# Tuning a helical minibinder against a bacterial DUF2442 protein

A glutamate stands out at this site on a bacterial DUF2442 domain-containing protein. It projects from a strand, with a methionine and an isoleucine nearby and an aspartate next door, so a binder meets negative charge and nonpolar surface almost in the same place.

Target sequence: MSTYTFPREARIHQVRFDNECIHVKLLDGRVISVPLQWIPTLYNAMPEEREKYEINQNRTMIIWDPDRSTINDEVSIADYIEQKKEIPNVWS

Starting minibinder, 66 residues: PLEGLSPVERDFYDFLIKTARTFARYRERYEAVAGEPEGRREAVAEFLEELSVILKRYLKRLRRHA

Computed backbone of the complex, before any changes:
């Protein structure tokens, strides 16, 4: 785990699947839901194969290794939440 | 346009797109730390870790098409 953290940076806590989406809970409390249709390797795979993932050390990617699953892909969670610099909401 | 791409071409473009997105995030992280040497080293390290994942997966896809 990195000792330096950028504000609002997406780090994966939990991953869950249902029939339509992958749901990713982040360490900062956000929940990101991505339609499986956006990720054909997951959409076209059997549900039990989706469960055979790993999370990288920095907790930024979900990885399916073809030695463990029929899926050979990786998902960077930031790609699906538009990890743009947040406008500071400290002013009111 | 991406229509009509072979599986090999689609895999290569997917690799390039993911690499470009990861590099863009690295640039944002690096610039955001504004002279913080520890933060800049971590931005580089995170970029390299993510790139290695993307590359390893692409190489496995390439071997399957050979």

That glutamate is the target's Glu74. In the starting design, binder helix 1 offered Lys18 to target Asp73 and Glu74, Arg25 to target Asp79, and Arg29 to target Glu9. Helix 2 lay across the target's Met61 and Ile63, with glutamates toward one end and basic residues toward the other.

All structures and binding outcomes described here come from computation, not from experiment. Each variant was made from the current lead, the best design up to that point, and compared with it. Substitutions always refer to the binder. They came in pairs, so an outcome belongs to both together.

## 1. Lys18→Arg + Glu50→Ile

Lys18→Arg + Glu50→Ile was predicted to be strongly deleterious. In the starting binder, Lys18 had formed salt bridges with target Asp73 and Glu74, while Glu50 hydrogen-bonded to target Thr60. The variant could not be placed reliably on the target, so its contacts offered no explanation.

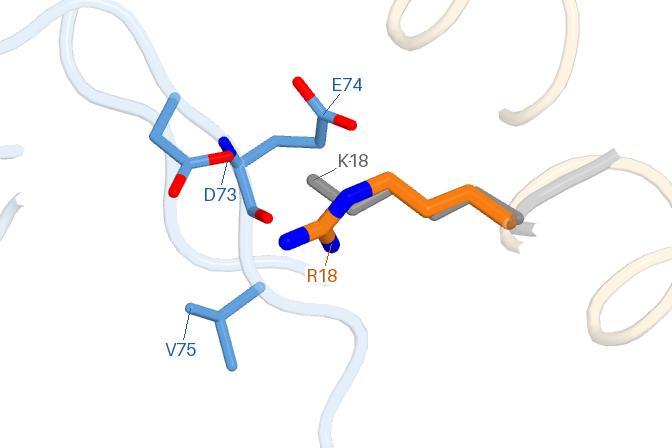
Lys18→Arg, with the variant laid onto the earlier pose, showing the old side chain in gray, the new one in orange and target Asp73, Glu74 and Val75 in blue. The close-ups each come from a single predicted structure, whose polar contacts are dashed; the text counts only contacts that most of the models share.

## 2. Val33→Ala + Arg64→Pro

With Val33→Ala + Arg64→Pro the modelled interface improved, and this variant became the current lead. On binder helix 1, Val33 had rested against target Tyr4 and Phe6, and the smaller alanine reached only the tyrosine. Binder position 64, in a loop, made no lasting contact before or after. These contacts do not explain the gain.

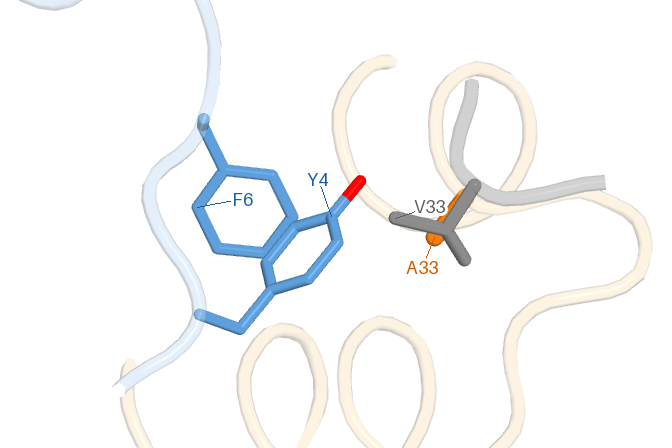
Val33→Ala beside target Tyr4 and Phe6.

## 3. Glu28→Arg + Arg57→Met

Glu28→Arg + Arg57→Met made the modelled interaction much stronger, and both substitutions were carried forward. Binder position 28 stayed out of the interface. On helix 2, Arg57 had leaned only on target Glu74 in the preceding lead, whereas methionine lay against target Ile63, Asp65 and Glu74. A flexible, uncharged chain plausibly suits this partly nonpolar surface. Elsewhere, binder Glu50 gained a hydrogen bond to target Ser76, and binder Arg61 a salt bridge to target Glu74.

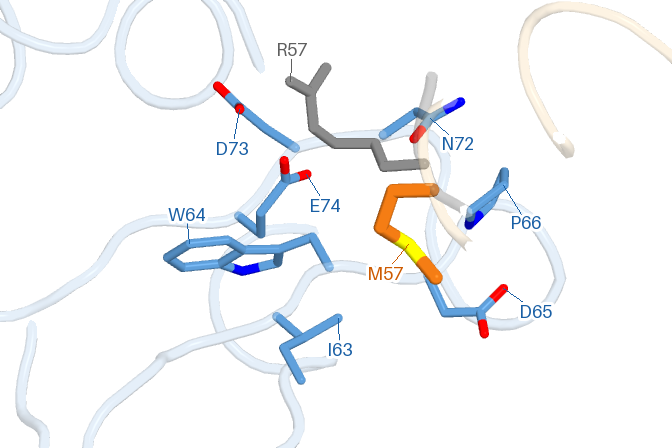
Arg57→Met among target residues including Ile63, Asp65 and Glu74.

## 4. Arg25→Gln + Arg29→Glu

After Arg25→Gln + Arg29→Glu, the modelled interface deteriorated sharply. Both positions lie on binder helix 1. Gln25 lost the salt bridge to target Asp79 and only grazed target Ala78, while Glu29 exchanged the bridge to target Glu9 for contact with target Phe6. Removing positive charge opposite these acidic residues was the likely cost.

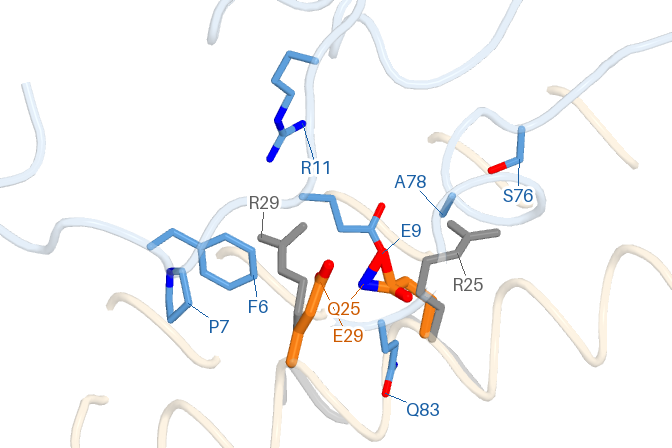
Arg25→Gln + Arg29→Glu near target Phe6, Glu9, Arg11, Ser76 and Ala78.

## 5. Glu50→Ile + Lys60→Arg

Glu50→Ile + Lys60→Arg left the modelled interaction far weaker. On binder helix 2, Arg60 preserved the lysine's salt bridges to target Asp65 and Asp67. Binder Ile50 still touched target Met61, but a hydrocarbon side chain cannot reproduce glutamate's hydrogen bonds to target Thr60 and Ser76. Losing those bonds with nothing gained in return may have mattered, although the arginine cannot be cleared.

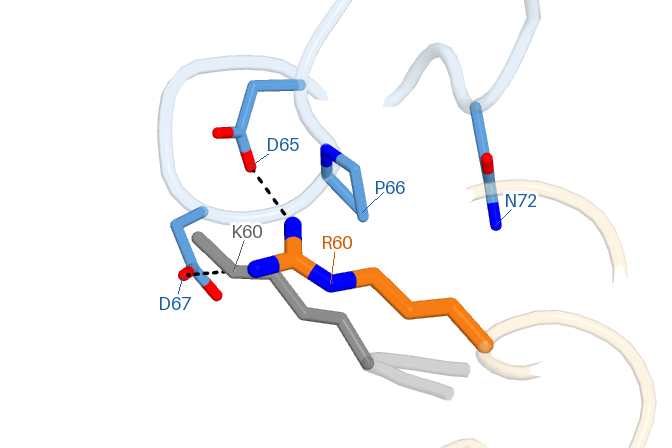
Lys60→Arg with target Asp65, Pro66, Asp67 and Asn72.

## 6. Glu49→Gln + Arg61→Tyr

The pair Glu49→Gln + Arg61→Tyr was predicted to be highly deleterious. From binder helix 2, Glu49 had hydrogen-bonded to a target loop through Asn56, Asn58 and the backbone of Gln57. Glutamine, similar in size but uncharged, merely rested against target Asn58. Binder Tyr61 lost arginine's salt bridge to target Glu74 and its hydrogen bond to the target backbone at Asn72. Either loss could account for the result.

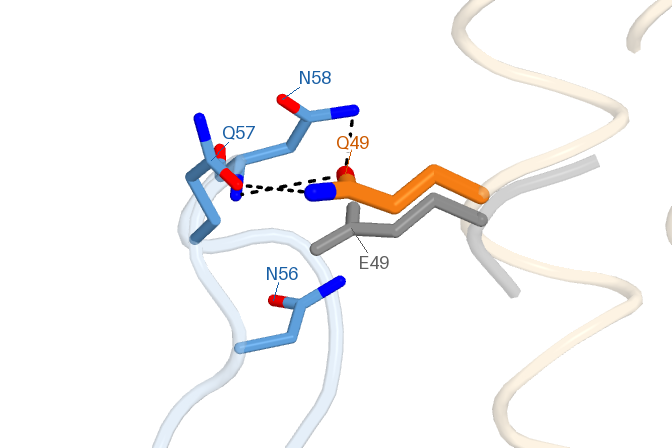
Glu49→Gln facing target Asn56, Gln57 and Asn58.

## 7. Arg25→Thr + Glu50→Phe

With Arg25→Thr + Glu50→Phe, the modelled interface deteriorated greatly. Binder Thr25 offered target Asp79 a hydrogen bond in place of a salt bridge, and binder Phe50 kept contact with target Met61 but had no polar partners. The binder also shifted, and its Arg29 parted from target Glu9, so the effects reached beyond the substituted positions.

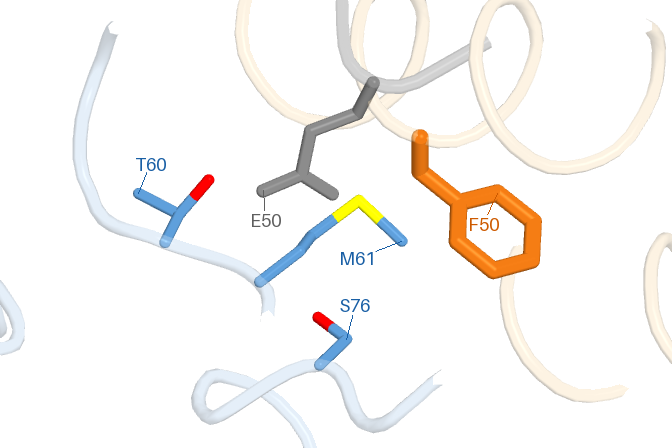
Glu50→Phe beside target Thr60, Met61 and Ser76.

## 8. Glu46→Trp + Val53→Arg

Glu46→Trp + Val53→Arg was predicted to be severely deleterious. On helix 2 of the current lead, Glu46 paired with target Arg11, and Val53 sat against target Met61, Ile63 and Glu74. No dependable arrangement emerged for the variant. Removing a salt bridge and forcing a long, charged chain onto a nonpolar patch are both reasonable suspects.

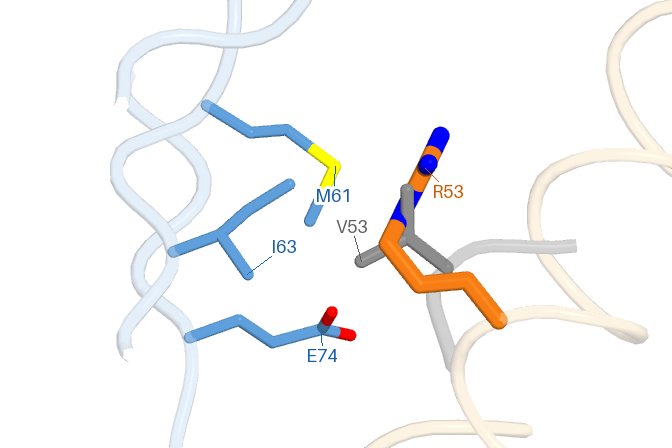
Val53→Arg with target Met61, Ile63 and Glu74.

## 9. Lys18→Pro + Arg25→Lys

Under Lys18→Pro + Arg25→Lys, the modelled interaction became much weaker. The binder's placement was too uncertain for new contacts to be read. Proline lacks the backbone NH that a helix uses for hydrogen bonding, and it cannot replace lysine's charge opposite target Asp73 and Glu74. Binder Lys25 remained positive, but whether it reached target Asp79 was unknown.

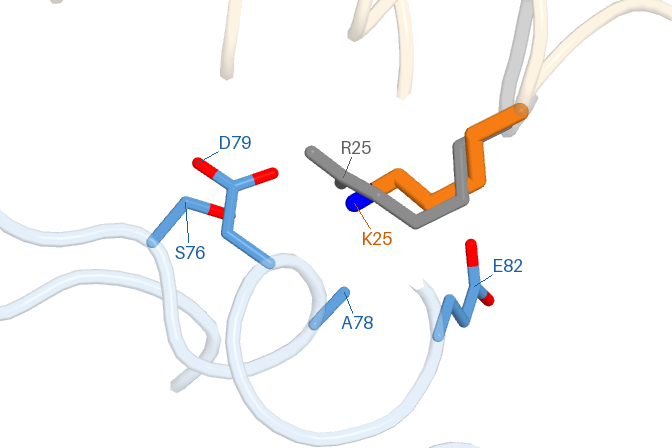
Arg25→Lys near target Ser76, Ala78, Asp79 and Glu82.

## 10. Ala34→Pro + Met57→Arg

Ala34→Pro + Met57→Arg caused a large deterioration of the modelled interface. Binder loop position 34 had no stable target partner in either form. The restored Arg57 touched target Asn72, Asp73 and Glu74 but gave up methionine's contact with target Ile63. The bonds that binder Glu50 and Arg61 had gained in variant 3 also disappeared. This reversal supports a preference for methionine, though the proline may have contributed.

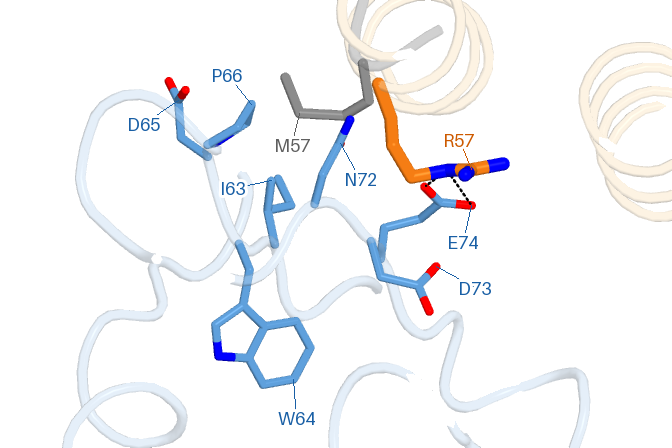
Met57→Arg among target residues including Ile63, Asn72, Asp73 and Glu74.

## 11. Glu50→Lys + Ile54→Phe

The combination Glu50→Lys + Ile54→Phe was predicted to be deleterious. On binder helix 2, Phe54 pressed against target Met61 and Glu74, which isoleucine had only brushed. Binder Lys50 kept a hydrogen bond to target Ser76 but lost the one to target Thr60, and helix 1 gave up some packing. The fuller contact at position 54 apparently did not offset the other changes.

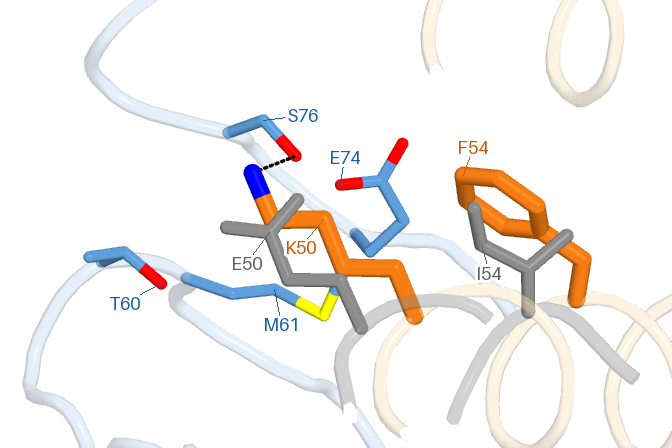
Glu50→Lys + Ile54→Phe against target Thr60, Met61, Glu74 and Ser76.

## 12. Glu42→Asp + Arg61→Glu

Glu42→Asp + Arg61→Glu weakened the modelled interaction. Binder position 42, on helix 2, held no persistent contact either way. Binder Glu61 could still hydrogen-bond to target Asn72, but the salt bridge to target Glu74 was gone. Together with variant 6, this suggests that position 61 benefits from a positive charge.

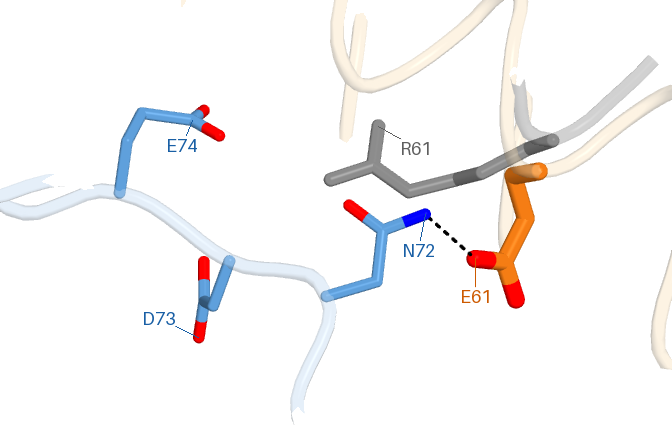
Arg61→Glu beside target Asn72, Asp73 and Glu74.

## 13. Leu48→Met + Met57→Asn

With Leu48→Met + Met57→Asn, the modelled interface deteriorated. Binder position 48, on helix 2, remained clear of the target. Binder Asn57 hydrogen-bonded to target Glu74 and to the target backbone at Trp64 and Asp73, but no longer covered target Ile63. New hydrogen bonds need not be a net gain, because polar groups must give up water to form them.

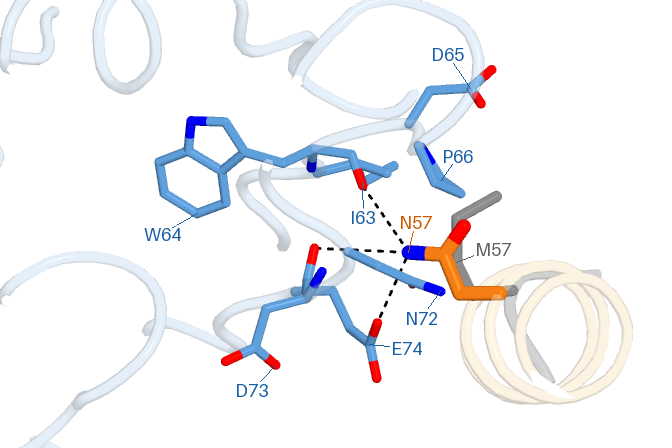
Met57→Asn with target residues including Ile63, Trp64, Asp73 and Glu74.

## 14. Arg28→Ala + Met57→Asn

Arg28→Ala + Met57→Asn was predicted to be deleterious. Binder position 28 again lacked a regular partner, and Asn57 again traded packing for hydrogen bonds, here to target Glu74 and the backbone of target Trp64. A similar outcome with a different noncontacting companion points toward the loss of methionine as the shared cause.

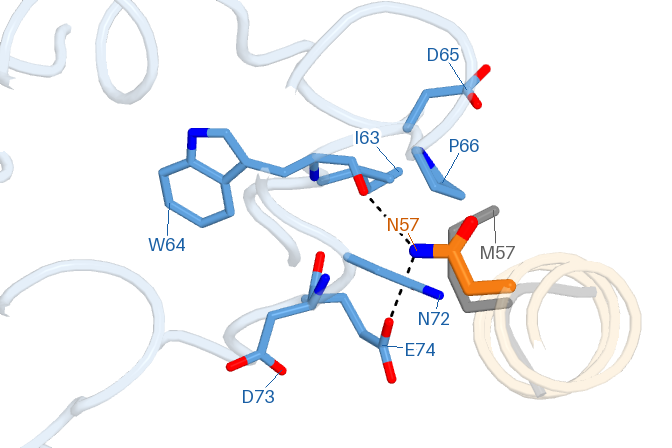
Met57→Asn near target Ile63, Trp64, Asp65 and Glu74.

## 15. Arg25→Lys + Glu49→His

Following Arg25→Lys + Glu49→His, the modelled interaction was far weaker. Despite its charge, binder Lys25 made no salt bridge to target Asp79, perhaps because it lacks arginine's reach and broad guanidinium group. Binder His49 touched target Asn58 but, like glutamine earlier, lost the hydrogen bonds to that loop.

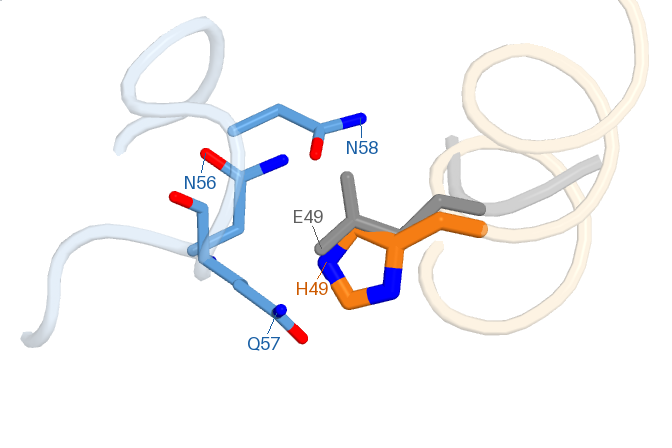
Glu49→His facing target Asn56, Gln57 and Asn58.

## 16. Ala43→Ile + Val53→Ile

Ala43→Ile + Val53→Ile was predicted to be beneficial, and the variant became the current lead. On binder helix 2, position 43 made no lasting target contact before or after. Ile53 stayed on target Met61 and Ile63, and now reached target Asn56 instead of Glu74. A slightly larger nonpolar side chain may fit this patch better, although an indirect effect of binder Ile43 cannot be excluded.

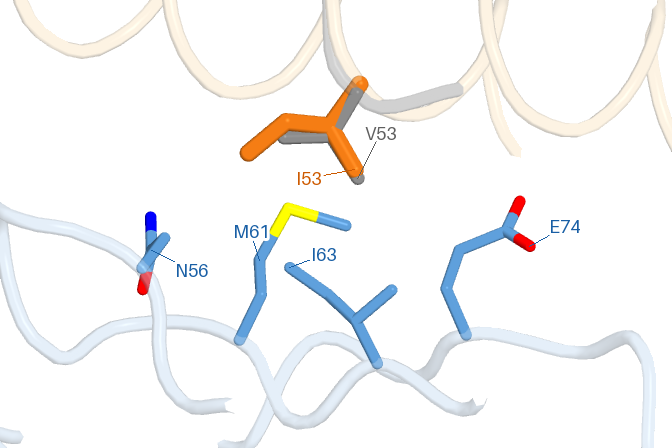
Val53→Ile with target Asn56, Met61, Ile63 and Glu74.

## 17. Lys18→Asn + Glu49→Thr

With Lys18→Asn + Glu49→Thr, the modelled interface deteriorated severely. The variant yielded no trustworthy placement. Both replacements are shorter and uncharged, so they would be expected to give up the salt bridges to target Asp73 and Glu74 and to struggle to reach the target loop at Asn56 to Asn58.

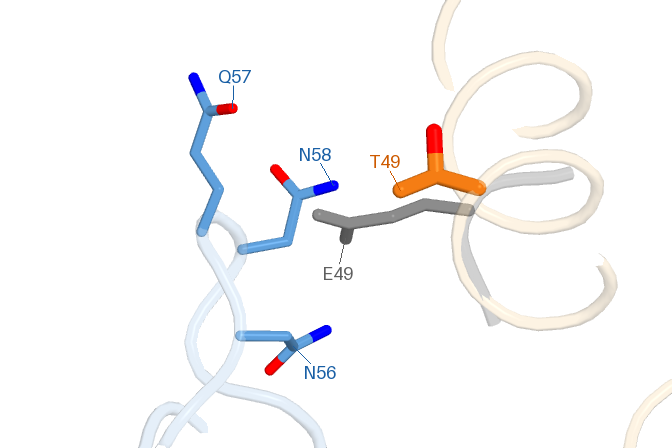
Glu49→Thr, with the variant laid onto the earlier pose, beside target Asn56, Gln57 and Asn58.

## 18. Glu50→Tyr + Lys60→Tyr

Glu50→Tyr + Lys60→Tyr was predicted to be roughly neutral, and the current lead was retained. Binder Tyr50 kept only the contact with target Met61, while binder Tyr60 lay on target Pro66 and hydrogen-bonded to target Asp67. The binder shifted, and its Lys56 took over the salt bridges to target Asp65 and Asp67. That rearrangement may have compensated for the lost interactions.

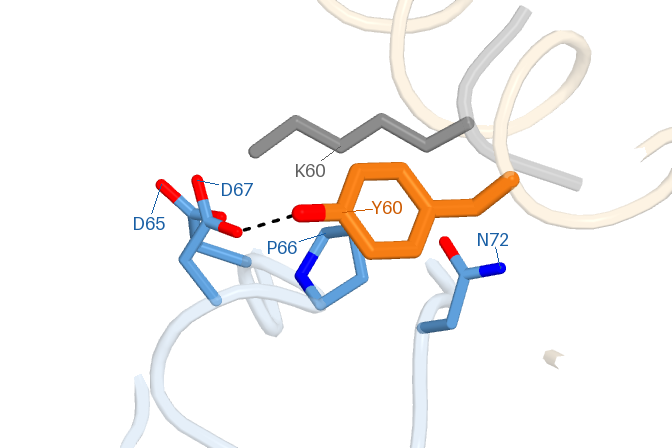
Lys60→Tyr with target Asp65, Pro66, Asp67 and Asn72.

## The resulting design and the target's preferences

Variant 16 was the best design overall, with a confidently modelled interface and a much stronger predicted interaction than the starting binder. It carried Glu28→Arg + Val33→Ala + Ala43→Ile + Val53→Ile + Arg57→Met + Arg64→Pro.

Final sequence: PLEGLSPVERDFYDFLIKTARTFARYRRRYEAAAGEPEGRREIVAEFLEELSIILKMYLKRLRPHA

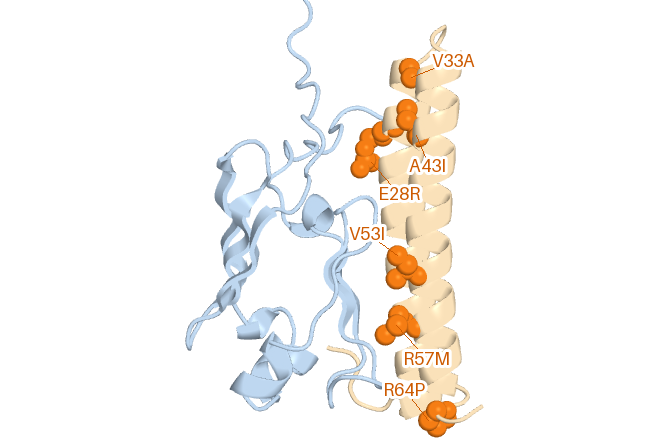
The whole final complex, with the target in pale blue, the binder in pale orange and side chains that differ from the start as orange spheres.

The predictions favor a nonpolar centre on binder helix 2, with isoleucine at 53 over target Met61 and Ile63 and methionine at 57 against target Ile63 and Glu74. Around it, they favor basic binder residues facing the target's acids: Lys18 and Arg61 toward target Glu74, Arg25 toward target Asp79, and Arg29 toward target Glu9. Binder Lys60 served target Asp65 and Asp67, although another lysine could take that role.

On the binder's acidic side, they favor Glu49 for the target's Asn56 to Asn58 loop and, less certainly, Glu46 for target Arg11. Binder Glu50, bonded to target Thr60 and Ser76, was replaced without predicted loss only in the shifted double-tyrosine variant.

Because these preferences were inferred from paired substitutions, each remains provisional. The predictions argue against arginine at binder position 53, arginine or asparagine at 57, proline within helix 1, and removing or reversing the charges at 18, 25, 29, 49 and 61. Even mild-looking changes, such as lysine at 25 or glutamine at 49, failed to preserve the modelled contacts.